Design review of a minibinder against a RimJ/RimL family acetyltransferase

The target is a bacterial protein N-acetyltransferase of the RimJ/RimL family.

Target sequence: MIIRQITESDASAHLELCKTIDGESSFMLFEAGERKTTEVEHRERLHKLLASGNSVIFVAETEEGKLVGYLTAVGGEANRNKHSIYIVIGILKAFTGQRIGTKLFEALELWARTKGITRLSLGLMEPNQNAFALYSKMGFELEGRKKDVFKVDGLFVDELIMGKRLI

The starting design is an 81-residue minibinder: SEELRRRYAEAKSNFLDAYGRYIRALNRFRRAQDRRRRGGKVSAAELRRLERRAMRLRRRMAVAADVVLRYRDLILAAESQ

A model of the two together, with the target as the first chain:
């Protein structure tokens, strides 16, 4: 399993990975088929992200070249918040339980320290116990709770906000 | 202060306990809900009871989370001075 930064040539495979994960989990924002981003749009967003100085995407790649997980870290666009990044992570269900999430966060933290990033943040749906456990293991702590942000299978769920300082 | 950090750690432990109880109850409700949708014998009364328990534990988890956040705010305020 290789952890590496995304390149523009990954755009198609990365988009398909995102769409597949949407369909595997009730804890991702989009339901199966709801993500309508085209490959052209996705490649353009990826190009813009890679041109920034404070954003990154890491991918987990098998020896066969298959993308099985990703971590997106988007830095603030303003002088007042460009030291801070917001994280989204997704891993294919068949590849969970293999420490891929841990390895993606470890790669991010090394990168972030070289960029003067001092704050990491993310959100999760409250029922997502596995995500909470991973983020806690990586040193994230609860920073907030937004009430009734999502409705999943007829039940309102909160968004939990977690953060970590790299100082 | 050490007392404040100790109370924060205790609040986090209490939250984790409440969170675990809520998740287990929610999963039990979801499994029963799924069984009924598939034609299994789950009474409406039992499904309602499981839902009420999950929602009660969700409220307790939410209260425990707010306690964690209150102590976090107190620690941050103390550190800023």
């Amino acid at each position: 399993m290789i952890i590496r930064q995304i390149t523009e040539s990954d755009a198609s495979a990365h988009l398909e990975l995102c769409k597949t994960i949407d369909g595997e989990s009730s804890f991702m924002l989009f339901e199966a088929g709801e993500r309508k981003t085209t490959e052209v749009e996705h490649r353009e967003r990826l190009h813009k992200l890679l041109a920034s100085g404070n954003s990154v995407i890491f991918v987990a790649e098998t020896e066969e070249g298959k993308l099985v997980g990703y971590l997106t870290a988007v830095g603030g666009e303003a002088n007042r918040n460009k030291h801070s990044i917001y994280i989204v992570i997704g891993i294919l269900k068949a590849f969970t339980g293999q420490r891929i999430g841990t390895k993606l966060f470890e790669a991010l933290e090394l990168w972030a320290r070289t960029k003067g990033i001092t704050r990491l943040s993310l959100g999760l749906m409250e029922p997502n116990q596995n995500a909470f456990a991973l983020y806690s293991k990586m040193g994230f702590e609860l920073e907030g709770r937004k009430k009734d942000v999502f409705k999943v299978d007829g039940l309102f769920v909160d968004e939990l906000i977690m953060g970590k300082r790299l100082i | 202060s050490e007392e404040l950090r100790r109370r924060y750690a205790e609040a986090k432990s209490n939250f984790l306990d409440a969170y675990g109880r809520y998740i287990r109850a929610l999963n039990r409700f979801r499994r029963a809900q799924d069984r009924r949708r598939r034609g299994g014998k789950v009474s409406a009364a039992e499904l309602r009871r499981l839902e009420r328990r999950a929602m009660r534990l969700r409220r307790r988890m939410a209260v425990a989370a707010d306690v964690v956040l209150r102590y976090r705010d107190l620690i941050l305020a103390a550190e800023s001075q």

The target's site spans a loop carrying E126 and P127, a helix carrying Q129 and F132, a strand from E141 to R145, and the stretch from D153 to L160. The binder meets it with two helices. All structures and outcomes here are computed, not measured.

The first variant, F15W + Y22N, ranks far worse than the start. Binder F15 rests against target F132, and binder Y22 against target E126. The variant cannot be placed reliably on the target, so contacts cannot show whether the larger ring at 15 or the lost ring at 22 matters more.

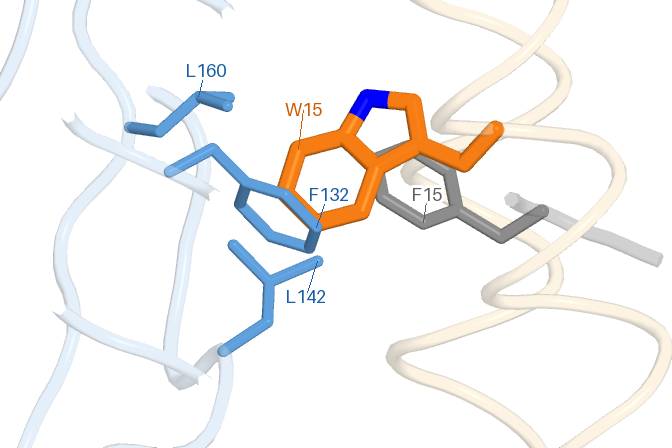
F15W near target F132, L142 and L160, with the old side chain gray, the new one orange and target residues blue. The close-ups each come from a single predicted structure, whose polar contacts are dashed; the text follows the consensus of the predictions, so the two can differ.

For M61F + A62L, the predicted effect is positive. On the second helix, M61 and A62 only graze target E126 and R145, whereas the new phenylalanine and leucine sit against them. The larger nonpolar groups probably cover the carbon stems of these charged residues. Binder Y22 now hydrogen-bonds to E126, while F29 and R30 loosen their contacts. Both mutations are carried forward.

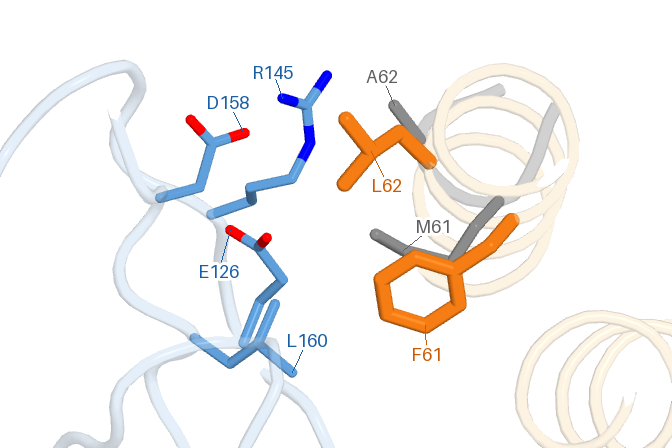
M61F + A62L beside target E126, R145, D158 and L160.

I23T + L69H + R72Y ranks far worse than the best design so far, with no dependable placement. Binder I23 lies against target P127 and Q129, L69 covers L142 through G144, and R72 forms a salt bridge with E143. Making two nonpolar contacts more polar while removing a charge may cost too much.

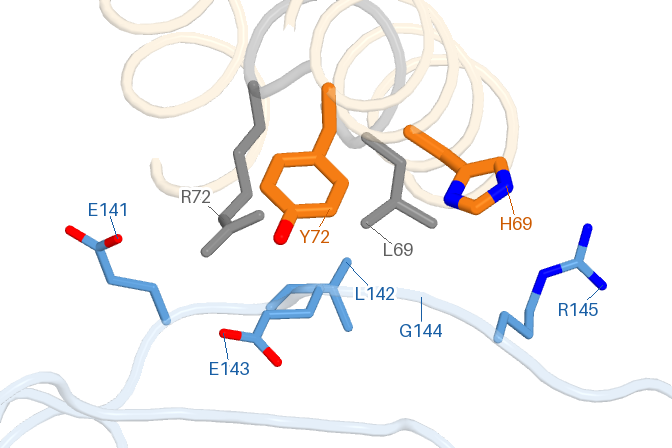
L69H + R72Y along target E141 to R145.

With R30W + L62E + A65W, the predicted effect is strongly negative. Binder R30 has no lasting contact by now, L62 leans on target R145, and A65 just reaches L142. The new complex is too uncertain to read, though crowding by tryptophan or the added charge could be responsible.

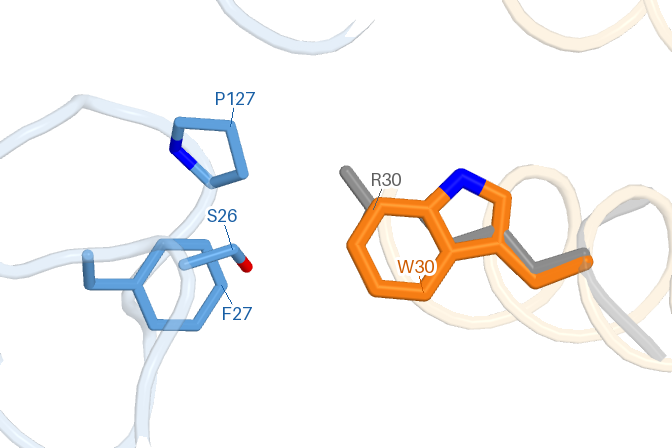
R30W near target S26, F27 and P127, with the variant laid onto the earlier design's pose.

Y22L + R58L ranks far worse and also leaves the binder's position unresolved. Binder Y22 hydrogen-bonds to target E126, and R58 forms salt bridges with E126 and D158. Leucine can do neither, which plausibly leaves this acidic patch short of partners.

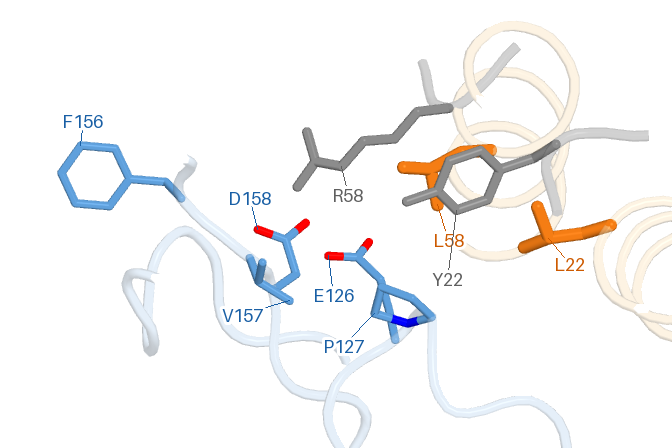
Y22L + R58L near target E126, P127, F156, V157 and D158.

L62R + R70Y leaves the ranking essentially unchanged and is not kept. Like leucine, R62 lies against target R145, and it adds salt bridges to E126 and D158. However, it brings like charges together at R145, while binder R58 loses D158 and Y22 loses its hydrogen bond, so gains and losses may cancel. Position 70 stays clear of the target.

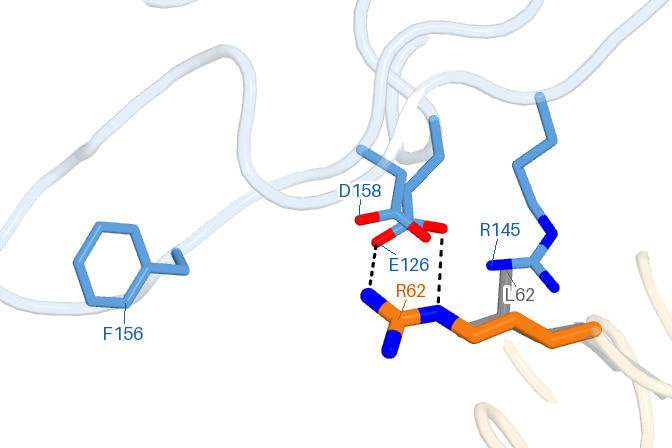
L62R among target E126, R145, F156 and D158.

The variant Y8K + L16I + L62E ranks far worse. On the first helix, K8 replaces a hydrogen bond to target E141 with a salt bridge, and I16 keeps the contact with F132. E62 pairs with R145 but sits close to the acidic E126 and D158. Repulsion there is a likely cost, consistent with the earlier L62E variant, though neither isolates it.

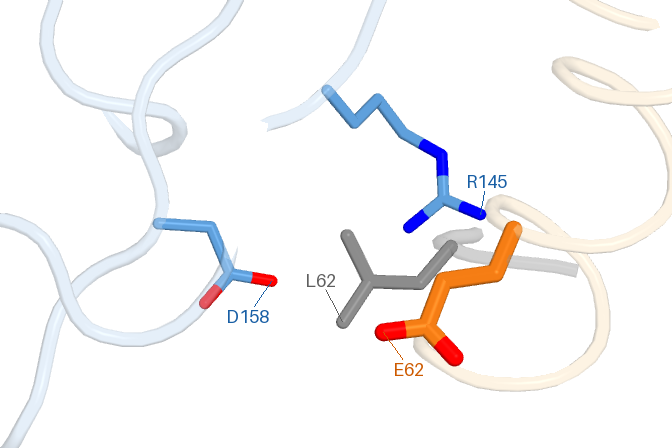
L62E beside target R145 and D158.

R30K + Q33R + A65V has a positive predicted effect and becomes the best design so far. Binder position 30 makes no lasting contact before or after, while R33 newly brushes target D153. Where A65 only skims L142, valine fits against R145. Modest extra bulk and a positive charge near an aspartate could each help.

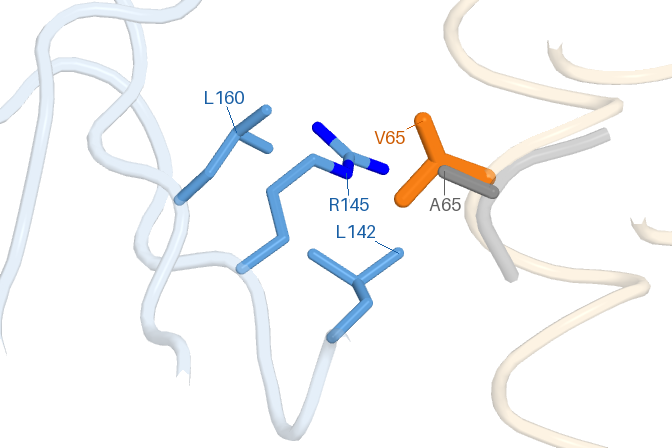
A65V near target L142, R145 and L160.

Y19M + I75V + A77E ranks worse. Methionine keeps binder Y19's contacts with target Q129 and F132 but cannot reproduce its hydrogen bond to the E126 backbone, and binder F61 slips off E126. Positions 75 and 77 stay out of the interface, making the tyrosine's loss the likeliest explanation.

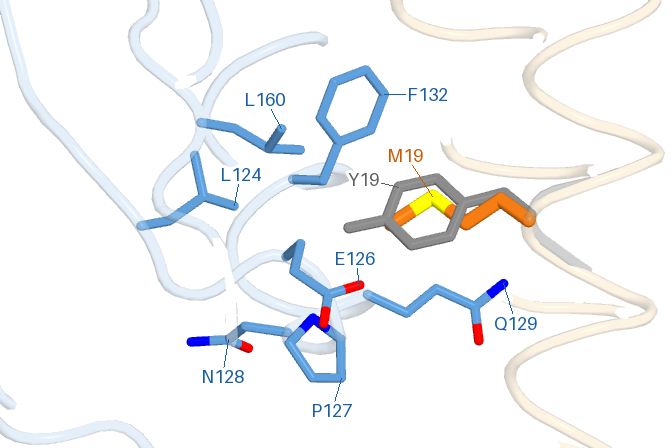
Y19M among target L124, E126 to Q129, F132 and L160.

The predicted effect of L26A + R72Q is strongly negative. Alanine no longer reaches target P127, a nonpolar ring well suited to binder L26. Q72 retains arginine's hydrogen bond to the L142 backbone but gives up both the packing and the salt bridge with E143. Either loss could contribute.

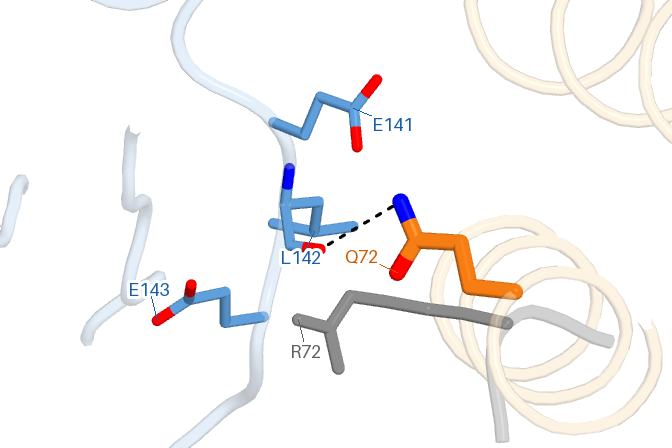
R72Q beside target E141, L142 and E143.

Y8L + Y22F + R33Y ranks worse. The binder sheds its faint contacts from Y8 to target E141 and from R33 to D153. Lacking a hydroxyl, F22 loses the hydrogen bond to E126 and only grazes that residue and P127, which suggests the ring alone is insufficient.

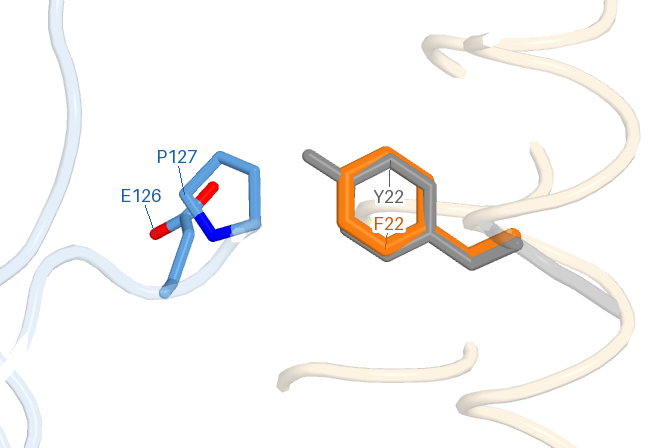
Y22F next to target E126 and P127.

For R58Q + R72Y, the predicted effect is negative. Binder Q58 hydrogen-bonds to target E126 in place of arginine's salt bridges with E126 and D158. Y72 lies against E141 and E143 and hydrogen-bonds to the latter, but loses the salt bridge and the bond to the L142 backbone. Neutral partners seem a weaker match for these carboxylates.

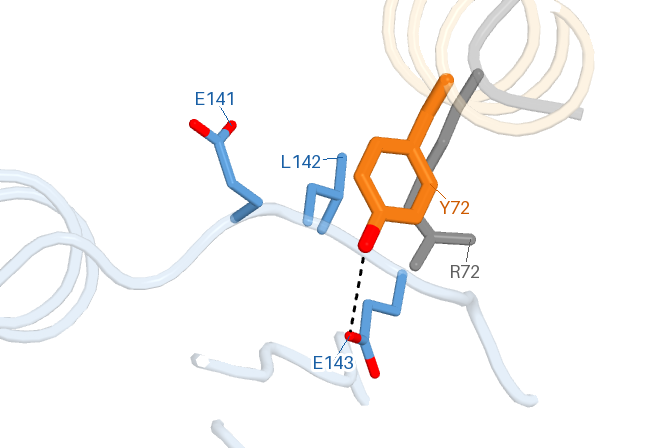
R72Y beside target E141, L142 and E143.

F15H + L26V ranks far worse, despite new contacts from binder K12, L16 and Y19. Histidine still meets target F132, but offers that nonpolar ring a more polar surface than phenylalanine does. Valine, like alanine earlier, falls short of P127, suggesting that position 26 needs leucine's reach.

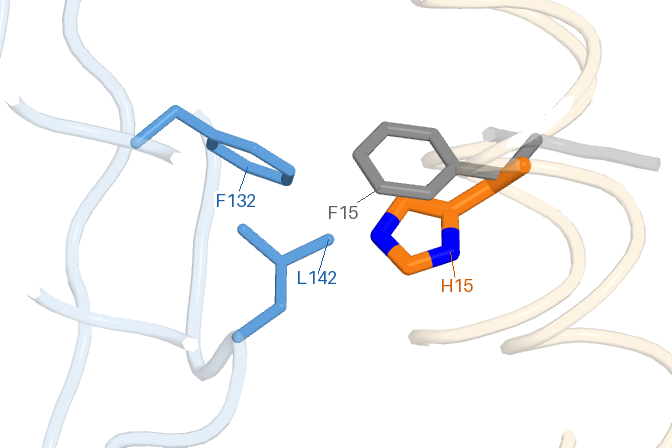
F15H near target F132 and L142.

Y19L + D66W + L69R has a strongly negative predicted effect and yields no trustworthy arrangement. It removes binder Y19's hydrogen bond to the target E126 backbone and D66's salt bridge with R145, and puts a charge where L69 covers L142 through G144. Their separate costs are unknown.

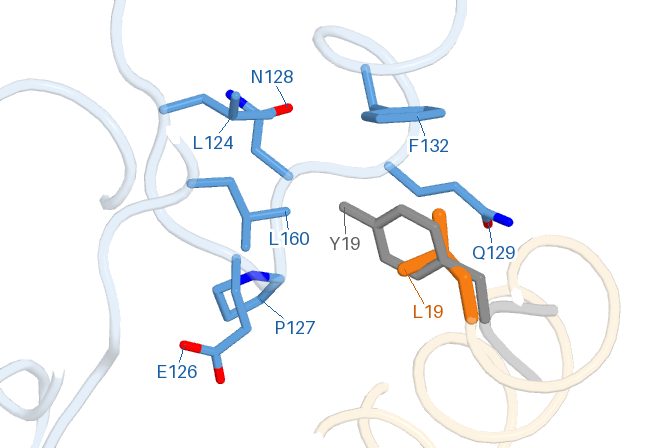
Y19L near target L124, E126 to Q129, F132 and L160, with the variant laid onto the earlier design's pose.

Y8L + F61H + V65S ranks far worse. Binder position 8 loses its light touch on target E141. H61 hydrogen-bonds to E126 and R145, and S65 to R145, in place of nonpolar contacts. Meanwhile, binder Y22 loses its bond to E126 and D66 its salt bridge with R145. The new polar groups appear to displace existing partners while giving up packing.

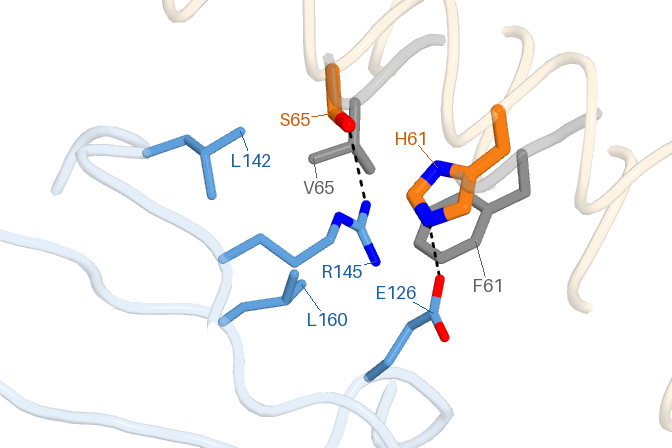
F61H + V65S among target E126, L142, R145 and L160.

F15M + D17V ranks better and is kept. Binder M15 sits against target F132 as phenylalanine does, and position 17 makes no lasting contact either way. The contacts do not explain the gain, though flexible, nonpolar methionine may fit more comfortably.

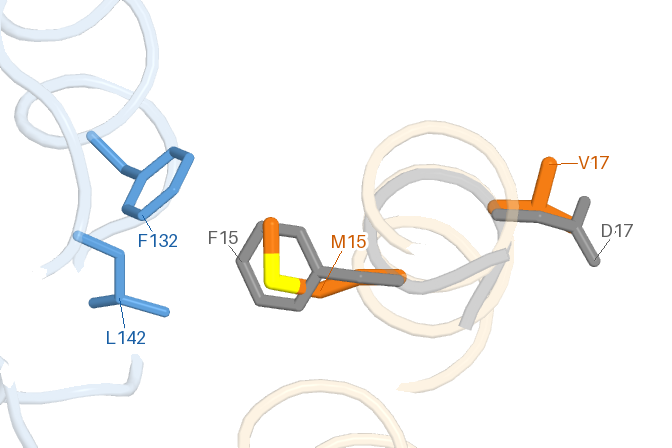
F15M + D17V, shown with target F132 and L142.

This is the best design overall, ranking far better than the start, with a confidently predicted interface. It carries F15M + D17V + R30K + Q33R + M61F + A62L + A65V. In its model, binder R33 forms a salt bridge with target D153, and V65 rests against L142.

Final sequence: SEELRRRYAEAKSNMLVAYGRYIRALNRFKRARDRRRRGGKVSAAELRRLERRAMRLRRRFLVAVDVVLRYRDLILAAESQ

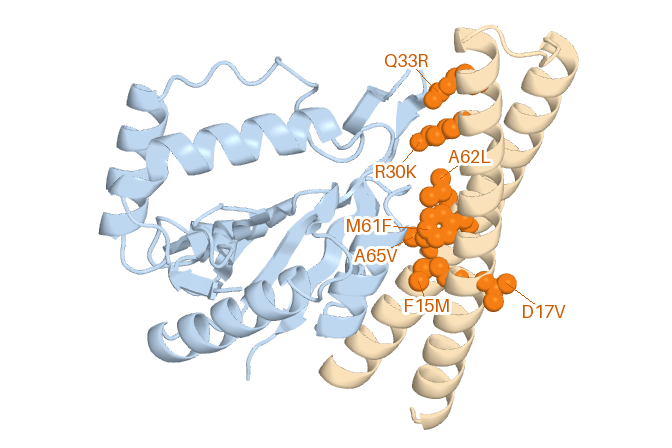
The whole final complex, with the target pale blue, the binder pale orange and side chains that differ from the start as orange spheres.

The predictions favor nonpolar packing flanked by matched charges, although no mutation is tested alone. On the binder's first helix, that means M15 and L16 against target F132, I23 against P127 and Q129, and a side chain as long as leucine at 26 to reach P127. Tyrosines at 19 and 22 supply hydrogen bonds to E126, through its backbone in the case of Y19.

On the second helix, the predictions favor nonpolar F61, L62, V65 and L69 over target E126 and the L142 to R145 strand, with arginine apparently tolerated at 62. Around this packing, binder R58 pairs with E126 and D158, D66 with R145, R72 with E143, and the first helix's R33 with D153. The changes to avoid, judging from lower-ranked variants, are glutamate at 62, polar groups at 15, 23, 61, 65 or 69, tryptophan at 15 or 65, shorter side chains at 26, loss of either tyrosine at 19 or 22, and neutral replacements for R58 or R72.